The target is an RNA-binding S4 domain-containing protein from Hyphomicrobiales.

Target sequence: MAASARAKRPTPIRLSPSSPRSSNSLKTPSSASALRDPLDSQRVDKWLWHARVVRTRSAATALAAAGYVRVNGTRVAAGQAVRRGDVVTVALDRSVRVMAVQDFSERRGDSTRARGLYRAVRA

Starting minibinder sequence: EEERERLLDEGFEFFSFLFRNSKGAIDSPDFDYAMNFLAAYAAGRKEEFEKYAKIVEERKEKYKSRGLYAFFRQ

Folding the sequences together gives this model.
């Protein structure tokens, strides 16, 4: 009982429910985005844009259409979903970006956040 | 280990060569081999990585023998 006397105090820590990464609707079916799952998968074109591999989402789409984007070695369409552990490779700038997917984000962040979405093989 | 890292270096170099000389046509089997090689490494798939390492080596040799030695002359 006395040890729990501060049970109320943990509640104030709940002031920012957003700290756990999100409001309350990570995948609420409230939109046409029902095809996306920010915790399990994400379209590769959106993921590449969030990972800052490309400056725009349409650039990711163009790369995929040209065969420059592969998932686990296989060419994919821009709408192909990727999951954690997949390896995305992008032929870009006369080289290749090799990235194991680690995470997804609901919005595009800065460079530091973008690097958190994958583990690179070589920089 | 160090042997795998050396093979990885060769894989990246092979990919760069293909990309430089493909003029944007990257649907060839050689690109598939290079990309599968790199993907297998990134995924930690040892057997698959070693399989593709052999294939990449064989394809590099064919480029050397076909007068595309500019690929390796430096």
């Amino acid at each position: 009982m006395a040890a729990s006397a501060r049970a109320k105090r943990p509640t104030p820590i709940r002031l920012s429910p957003s700290s756990p990464r999100s409001s309350n609707s990570l995948k609420t079916p409230s939109s046409a985005s029902a095809l996306r799952d920010p915790l399990d998968s994400q379209r590769v074109d959106k993921w590449l844009w969030h990972a800052r591999v490309v400056r725009t989402r349409s650039a990711a789409t163009a790369l995929a259409a040209a065969g420059y984007v592969r998932v686990n070695g296989t060419r994919v369409a821009a709408g192909q979903a990727v999951r954690r552990g997949d390896v995305v490779t992008v032929a870009l700038d006369r080289s290749v970006r090799v990235m194991a997917v680690q995470d997804f984000s609901e919005r595009r962040g800065d460079s530091t956040r973008a690097r958190g979405l994958y583990r690179a093989v070589r920089a | 280990e160090e042997e795998r890292e050396r093979l990885l270096d060769e894989g990246f170099e092979f990919f760069s060569f293909l990309f430089r000389n493909s003029k944007g046509a990257i649907d060839s089997p050689d690109f598939d081999y290079a990309m599968n090689f790199l993907a297998a490494y990134a995924a930690g798939r040892k057997e698959e990585f070693e399989k593709y390492a052999k294939i990449v080596e064989e394809r590099k040799e064919k480029y050397k023998s076909r007068g595309l030695y500019a690929f390796f002359r430096q």

Every structure and effect described here was computed, and none has been confirmed by experiment.

D9P/L38E in the binder was predicted to weaken binding greatly relative to the parent sequence, meaning the best design so far. Binder Asp9 had formed a salt bridge with target Arg122, and Leu38 had packed against target Val96 and Val98. The mutant could not be placed with confidence. Proline probably disturbed the first helix, while glutamate would have set a charge against a nonpolar surface.

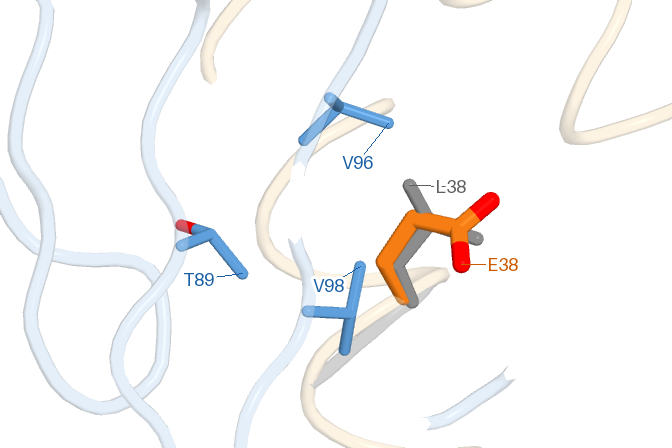
L38E is laid onto the parent's pose near target Thr89, Val96 and Val98, with the old side chain gray, the new one orange and target residues blue. These views use one predicted model apiece and draw its polar contacts as dashes; a bond that most other predictions lack is treated as absent in the text.

Regarding the target, the F12L/D27V mutant was predicted to be a far worse binder than the parent sequence. Phe12, in the first helix, had spanned target Val96, Val98, Val121 and Arg122, whereas leucine reached only the arginine. Valine at loop position 27 gave up a salt bridge with target Arg75. Binder Phe19 gained some packing, apparently too little to compensate.

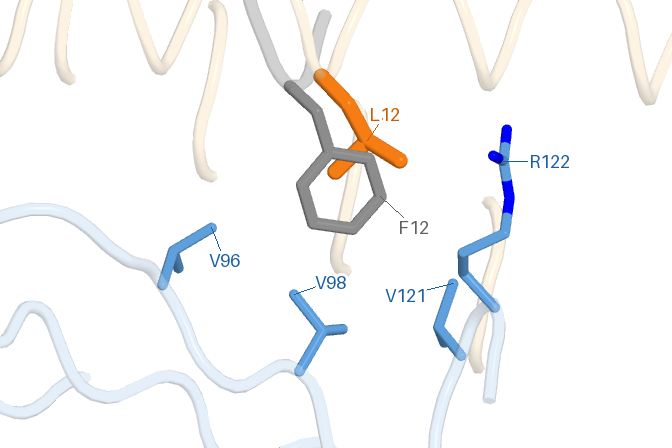
F12L is shown with target Val96, Val98, Val121 and Arg122.

The F15R/M35A mutant's predicted affinity fell sharply. Binder Phe15 had rested on target Ala91, Ser95 and Val96, and Met35, in the second helix, on target Arg70, Thr89 and Val96. No reliable pose emerged. Plausibly, arginine was unwelcome on this arginine-rich face, and alanine was too small to fill methionine's place.

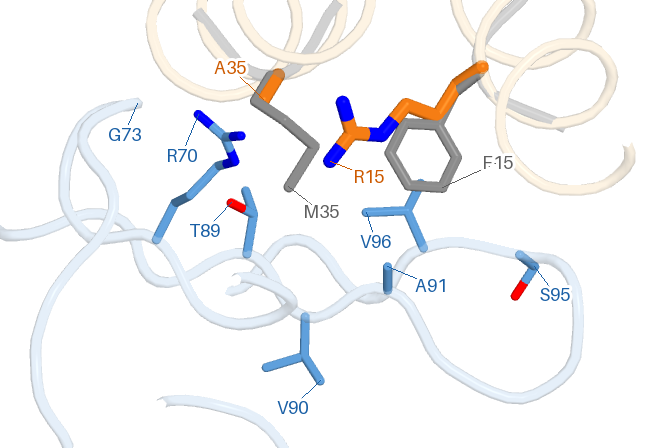
F15R/M35A is laid onto the parent's pose near target Arg70, Thr89, Ala91 and Val96.

F19Y/D32W was evaluated for binding, and the prediction was strongly unfavorable. Binder Phe19 had packed against target Ala91 and Arg94, while Asp32 had paired with target Arg70. The mutant's position was uncertain. Tryptophan could not preserve that salt bridge, and tyrosine added a hydroxyl to accommodate, but their effects could not be separated.

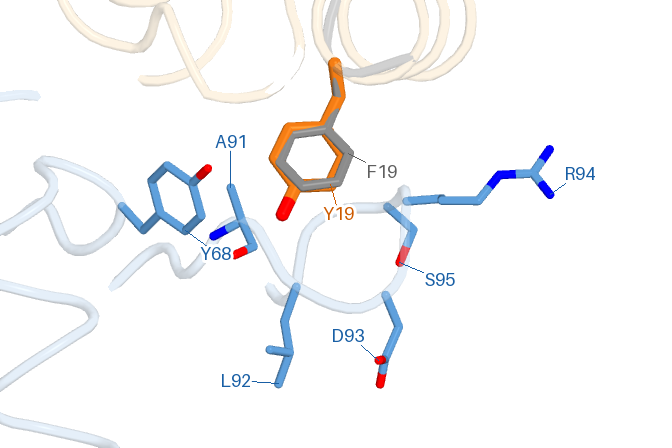
F19Y is laid onto the parent's pose near target Tyr68, Ala91 and Arg94.

The binder carrying F12E/D32Y was expected to bind far less well than the parent sequence. It too lacked a dependable pose. Glutamate replaced the ring that had covered the target's valines, and tyrosine removed the charge facing target Arg70. The swap illustrated a likely rule: acidic and aromatic groups each needed the right place on this surface.

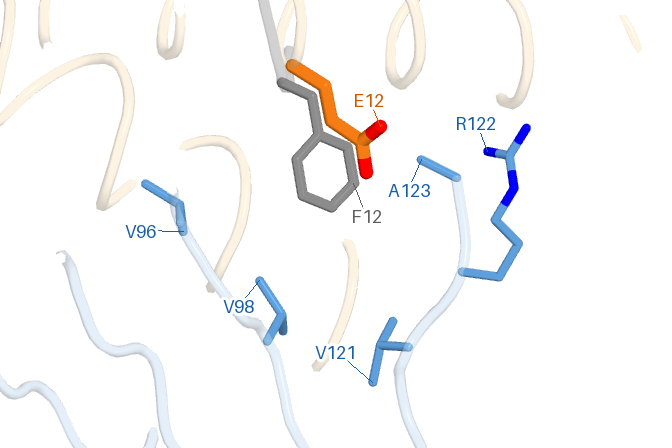
F12E is shown with target Val96, Val98, Val121 and Arg122.

R20L/F31K in the binder was predicted to weaken binding greatly. Binder Arg20 had lain near the like charge of target Arg94, and Phe31 had only grazed target Arg70. Leucine should have relieved one repulsion, but lysine may have introduced another beside Arg70. Without a trustworthy pose, this remained an inference.

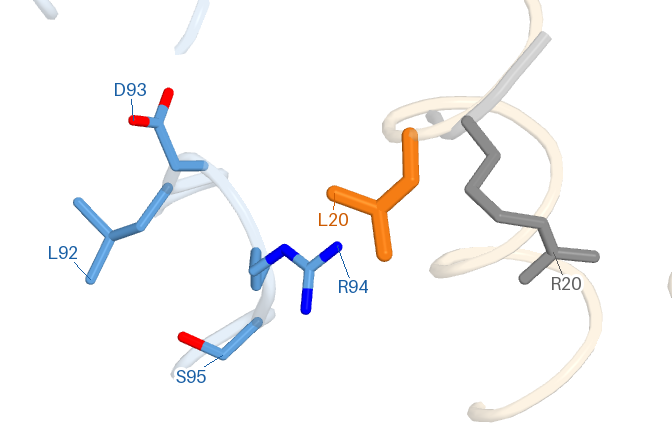
R20L is shown with target Leu92, Asp93, Arg94 and Ser95.

The D9E/D27S mutant was predicted to be a worse binder than the parent sequence. The binder's aspartates had formed salt bridges with target Arg122 and Arg75, respectively, and neither replacement held a steady contact. Glutamate kept the charge yet lost the pairing, suggesting that side-chain length also mattered at position 9.

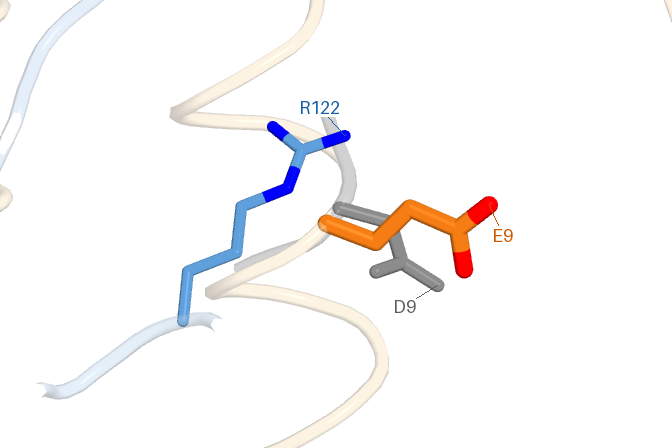
D9E is shown with target Arg122.

The F12I/S16A/F19I mutant's computed affinity dropped steeply, and its placement was unreliable. Both binder phenylalanines had packed on the target, whereas Ser16 had merely brushed target Arg94. Isoleucine is hydrophobic but shorter and branched near the backbone, so it probably could not reproduce the reach of Phe12 across the valines.

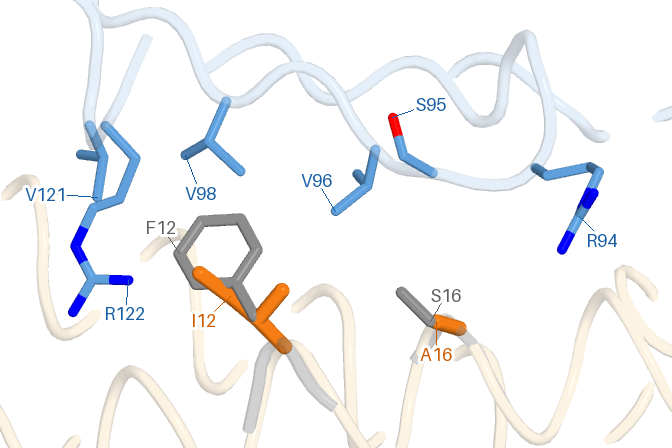
F12I/S16A is laid onto the parent's pose near target Arg94, Val96, Val98 and Val121.

For D9N/F19M/M35S, the predicted effect on binding was unfavorable. Binder Asn9 replaced the salt bridge to target Arg122 with a hydrogen bond. Met19 kept target Ala91 but lost Arg94, and Ser35 touched target Arg70 and Gly73 while losing Thr89 and Val96. The missing charge and reduced nonpolar packing were both plausible costs. None of the mutants so far had displaced the starting sequence.

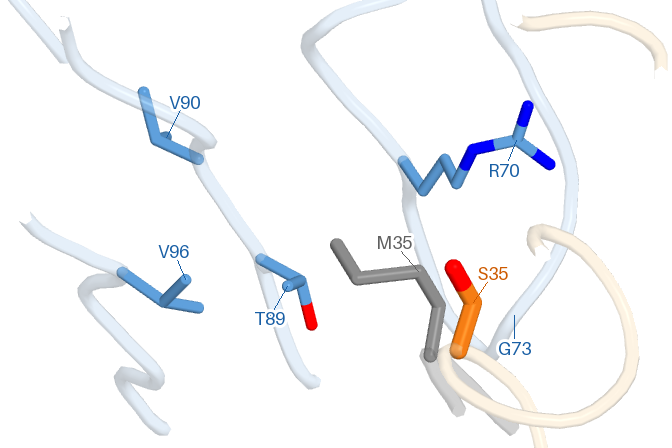
M35S is shown with target Arg70, Gly73, Thr89 and Val96.

The binder carrying F15H/M35V/N36Q was expected to outperform the parent sequence in binding. His15 retained only target Val96. Val35 left that valine but kept target Arg70 and Thr89 and added Gly73, against which binder Gln36 now also packed. Binder Phe31 settled onto target Arg70, and Phe19 reached target Leu92. Smaller side chains may have let the helices seat differently, though no single mutation could be credited. All three were carried forward.

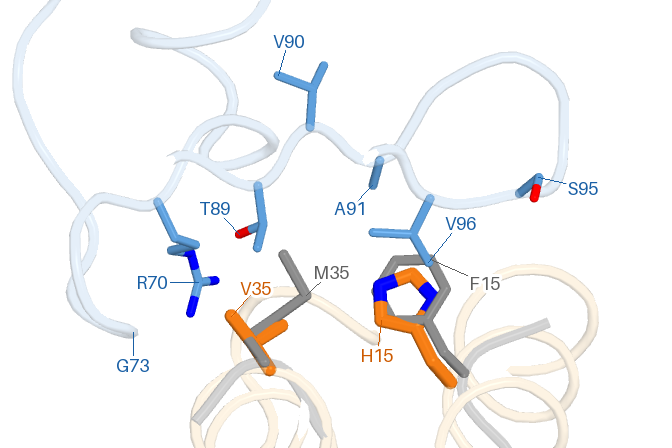
M35V and F15H are shown with target Arg70, Gly73, Thr89, Ala91 and Val96.

H15Y/F31L/A42G in the binder was predicted to weaken binding greatly against this new parent sequence. Tyr15 still met target Val96, but Leu31 scarcely reached target Arg70. Gly42 lost alanine's packing on target Val87 and its backbone hydrogen bond to target Arg119. A salt bridge from binder Glu5 to target Arg122 also disappeared. Glycine, lacking a methyl group and favoring helices poorly, may have loosened the second helix.

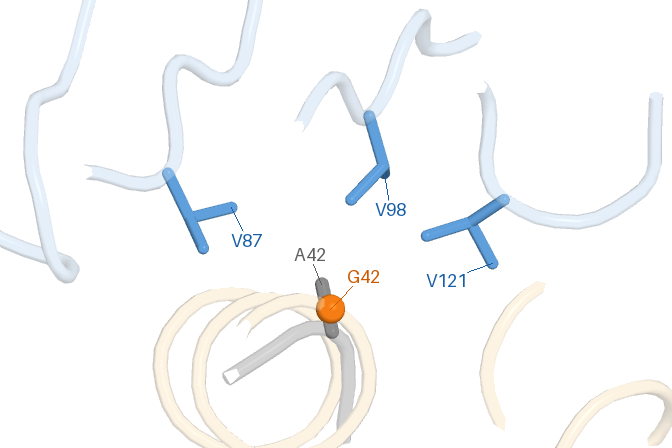
A42G is shown with target Val87, Val98 and Val121.

The G24R/A25P mutant was predicted to be about as good a binder as the parent sequence. Neither loop residue had held a steady contact in that parent. Arg24 made none, while Pro25 packed on target Tyr68. Binder Ile26 lost its backbone hydrogen bond to target Arg70, and Asp27 its salt bridge to target Arg75. Gains and losses may have balanced, and the mutations were not kept.

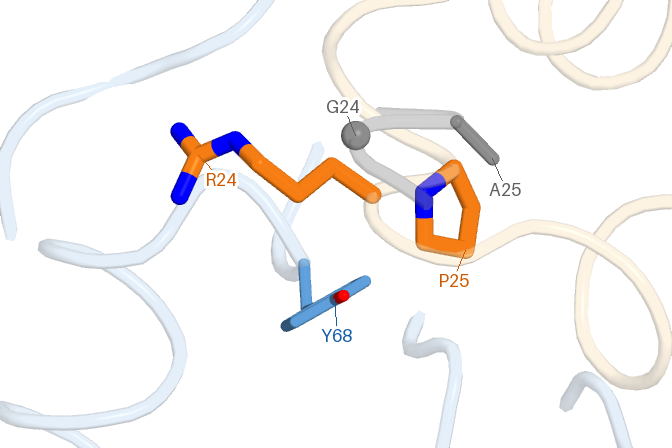
A25P and G24R are shown with target Tyr68.

The F19M/F31Y mutant's predicted affinity increased. Binder Phe19 had contacted target Tyr68, Ala91, Leu92 and Arg94, yet methionine only skimmed Ala91. Tyr31 preserved the ring packing on target Arg70, and binder Arg20 no longer sat close to target Arg94. Relief of that repulsion might explain a gain despite less packing. F19M had also appeared in a weaker mutant, so it was not evidently helpful alone. This pair joined the parent sequence.

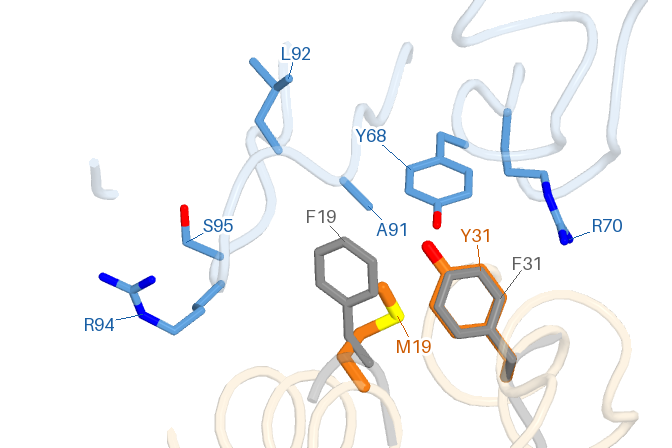
F19M/F31Y is shown with target Tyr68, Arg70, Ala91, Leu92 and Arg94.

E5D/V35S was assessed next, and its computed effect on binding was unfavorable. The shorter Asp5 lost the salt bridge to target Arg122, and binder Leu8 also lost its packing there. Ser35 kept target Gly73 but not Arg70 or Thr89. Both mutants with serine at this position had lost Thr89, consistent with a need for some nonpolar bulk.

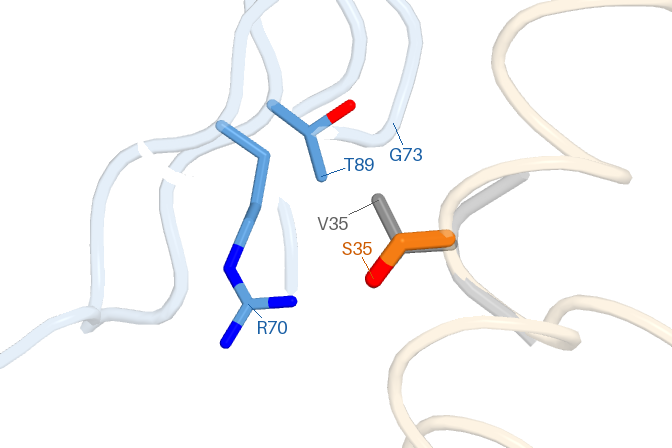
V35S is shown with target Arg70, Gly73 and Thr89.

The binder carrying E5D/Y31F/Q36H was expected to bind less well than the parent sequence. Asp5 again failed to pair with target Arg122. Phe31 still packed on target Arg70, and His36 kept the packing on target Gly73 while adding a hydrogen bond to its backbone. The recurring loss of the salt bridge made E5D a suspect, although it was never tested alone.

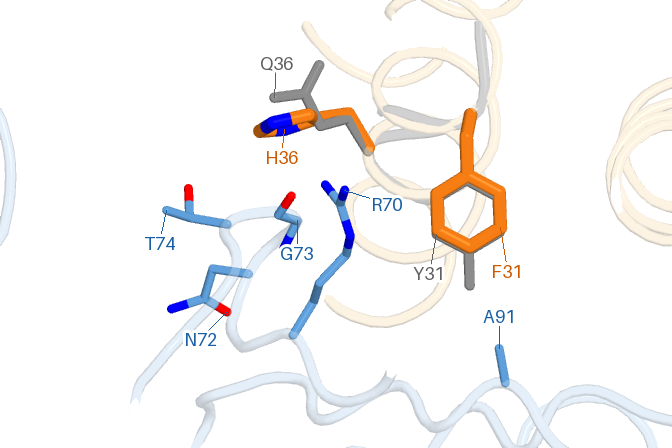
Q36H and Y31F are shown with target Arg70, Asn72 and Gly73.

I26P/K54R in the binder was predicted to leave binding about as it was. Like isoleucine, Pro26 packed on target Gly67 and Tyr68 and kept the backbone hydrogen bond to target Arg70, presumably through its carbonyl, which proline retains. Position 54, in the third helix, made no steady contact with either side chain. The parent sequence was retained.

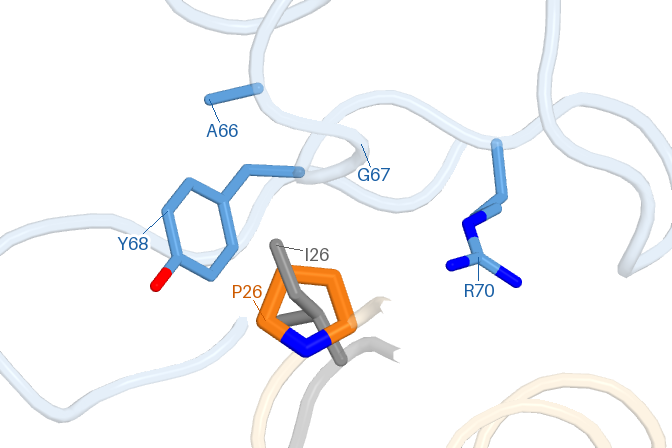
I26P is shown with target Ala66, Gly67, Tyr68 and Arg70.

The F37V/K54R mutant was predicted to be a better binder than the parent sequence. Neither binder position, in the second and third helices respectively, engaged the target steadily before or after, so contacts did not explain the gain. An effect on the binder's own packing was possible. Both mutations were carried forward.

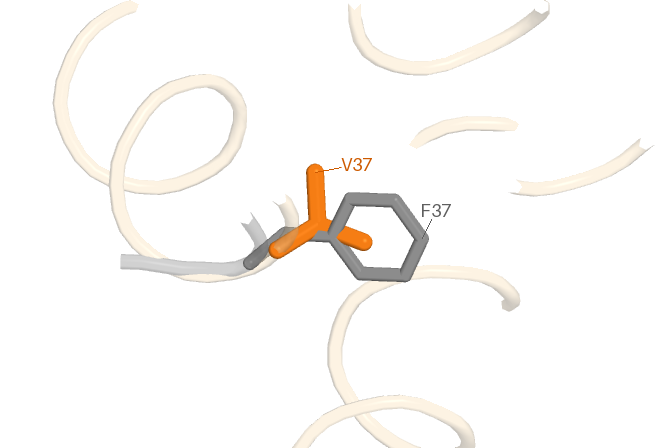
F37V is shown with no target residue close enough to be drawn.

The E10A/A25P/K64R mutant's predicted affinity was essentially maintained. These binder positions, in the first helix, the loop and the third helix, made no steady target contact in either form, which fitted the neutral outcome. The mutations were not adopted.

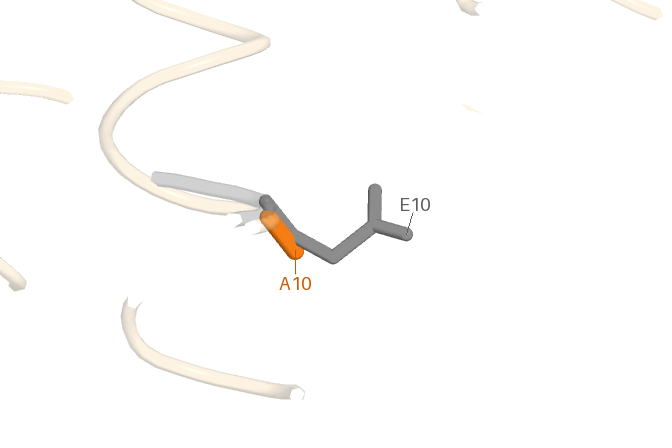
E10A is shown with no target residue near enough to appear.

The best design overall was therefore the F37V/K54R mutant, which differed from the start by F15H/F19M/F31Y/M35V/N36Q/F37V/K54R. It had a confidently modelled interface and was predicted to bind far better than the starting minibinder.

Final sequence: EEERERLLDEGFEFHSFLMRNSKGAIDSPDYDYAVQVLAAYAAGRKEEFEKYARIVEERKEKYKSRGLYAFFRQ

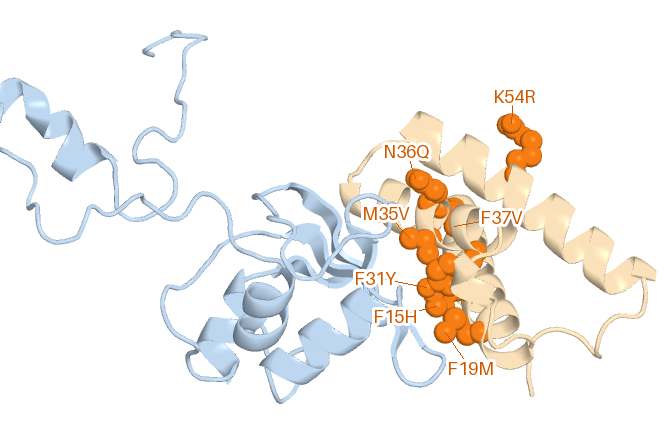
The final complex is shown with the target pale blue, the binder pale orange and the side chains that differ from the start as orange spheres.

Taken together, the predictions favored nonpolar coverage of the target's strands, combined with well-placed acids for its arginines. Binder Phe12 covered target Val96, Val98, Val121 and Arg122, supported by Leu8, His15, Leu38 and Tyr41, while binder Ala39 and Ala42 fitted against target Val87. Binder Asp9, Asp27 and Asp32 paired with target Arg122, Arg75 and Arg70, respectively, and the longer glutamate seemed preferable to aspartate at position 5. Around target Arg70, the favored binder residues were an aromatic at 31, a compact hydrophobic valine at 35, and isoleucine or proline at 26 with its backbone hydrogen bond.

Because mutations always came in combination, the cautions were also inferences. The predictions argued against shrinking binder Phe12, placing charges on the target's valines, bringing positive groups near its arginines, replacing the binder's Asp9 or Asp32, and using serine at 35 or glycine at 42.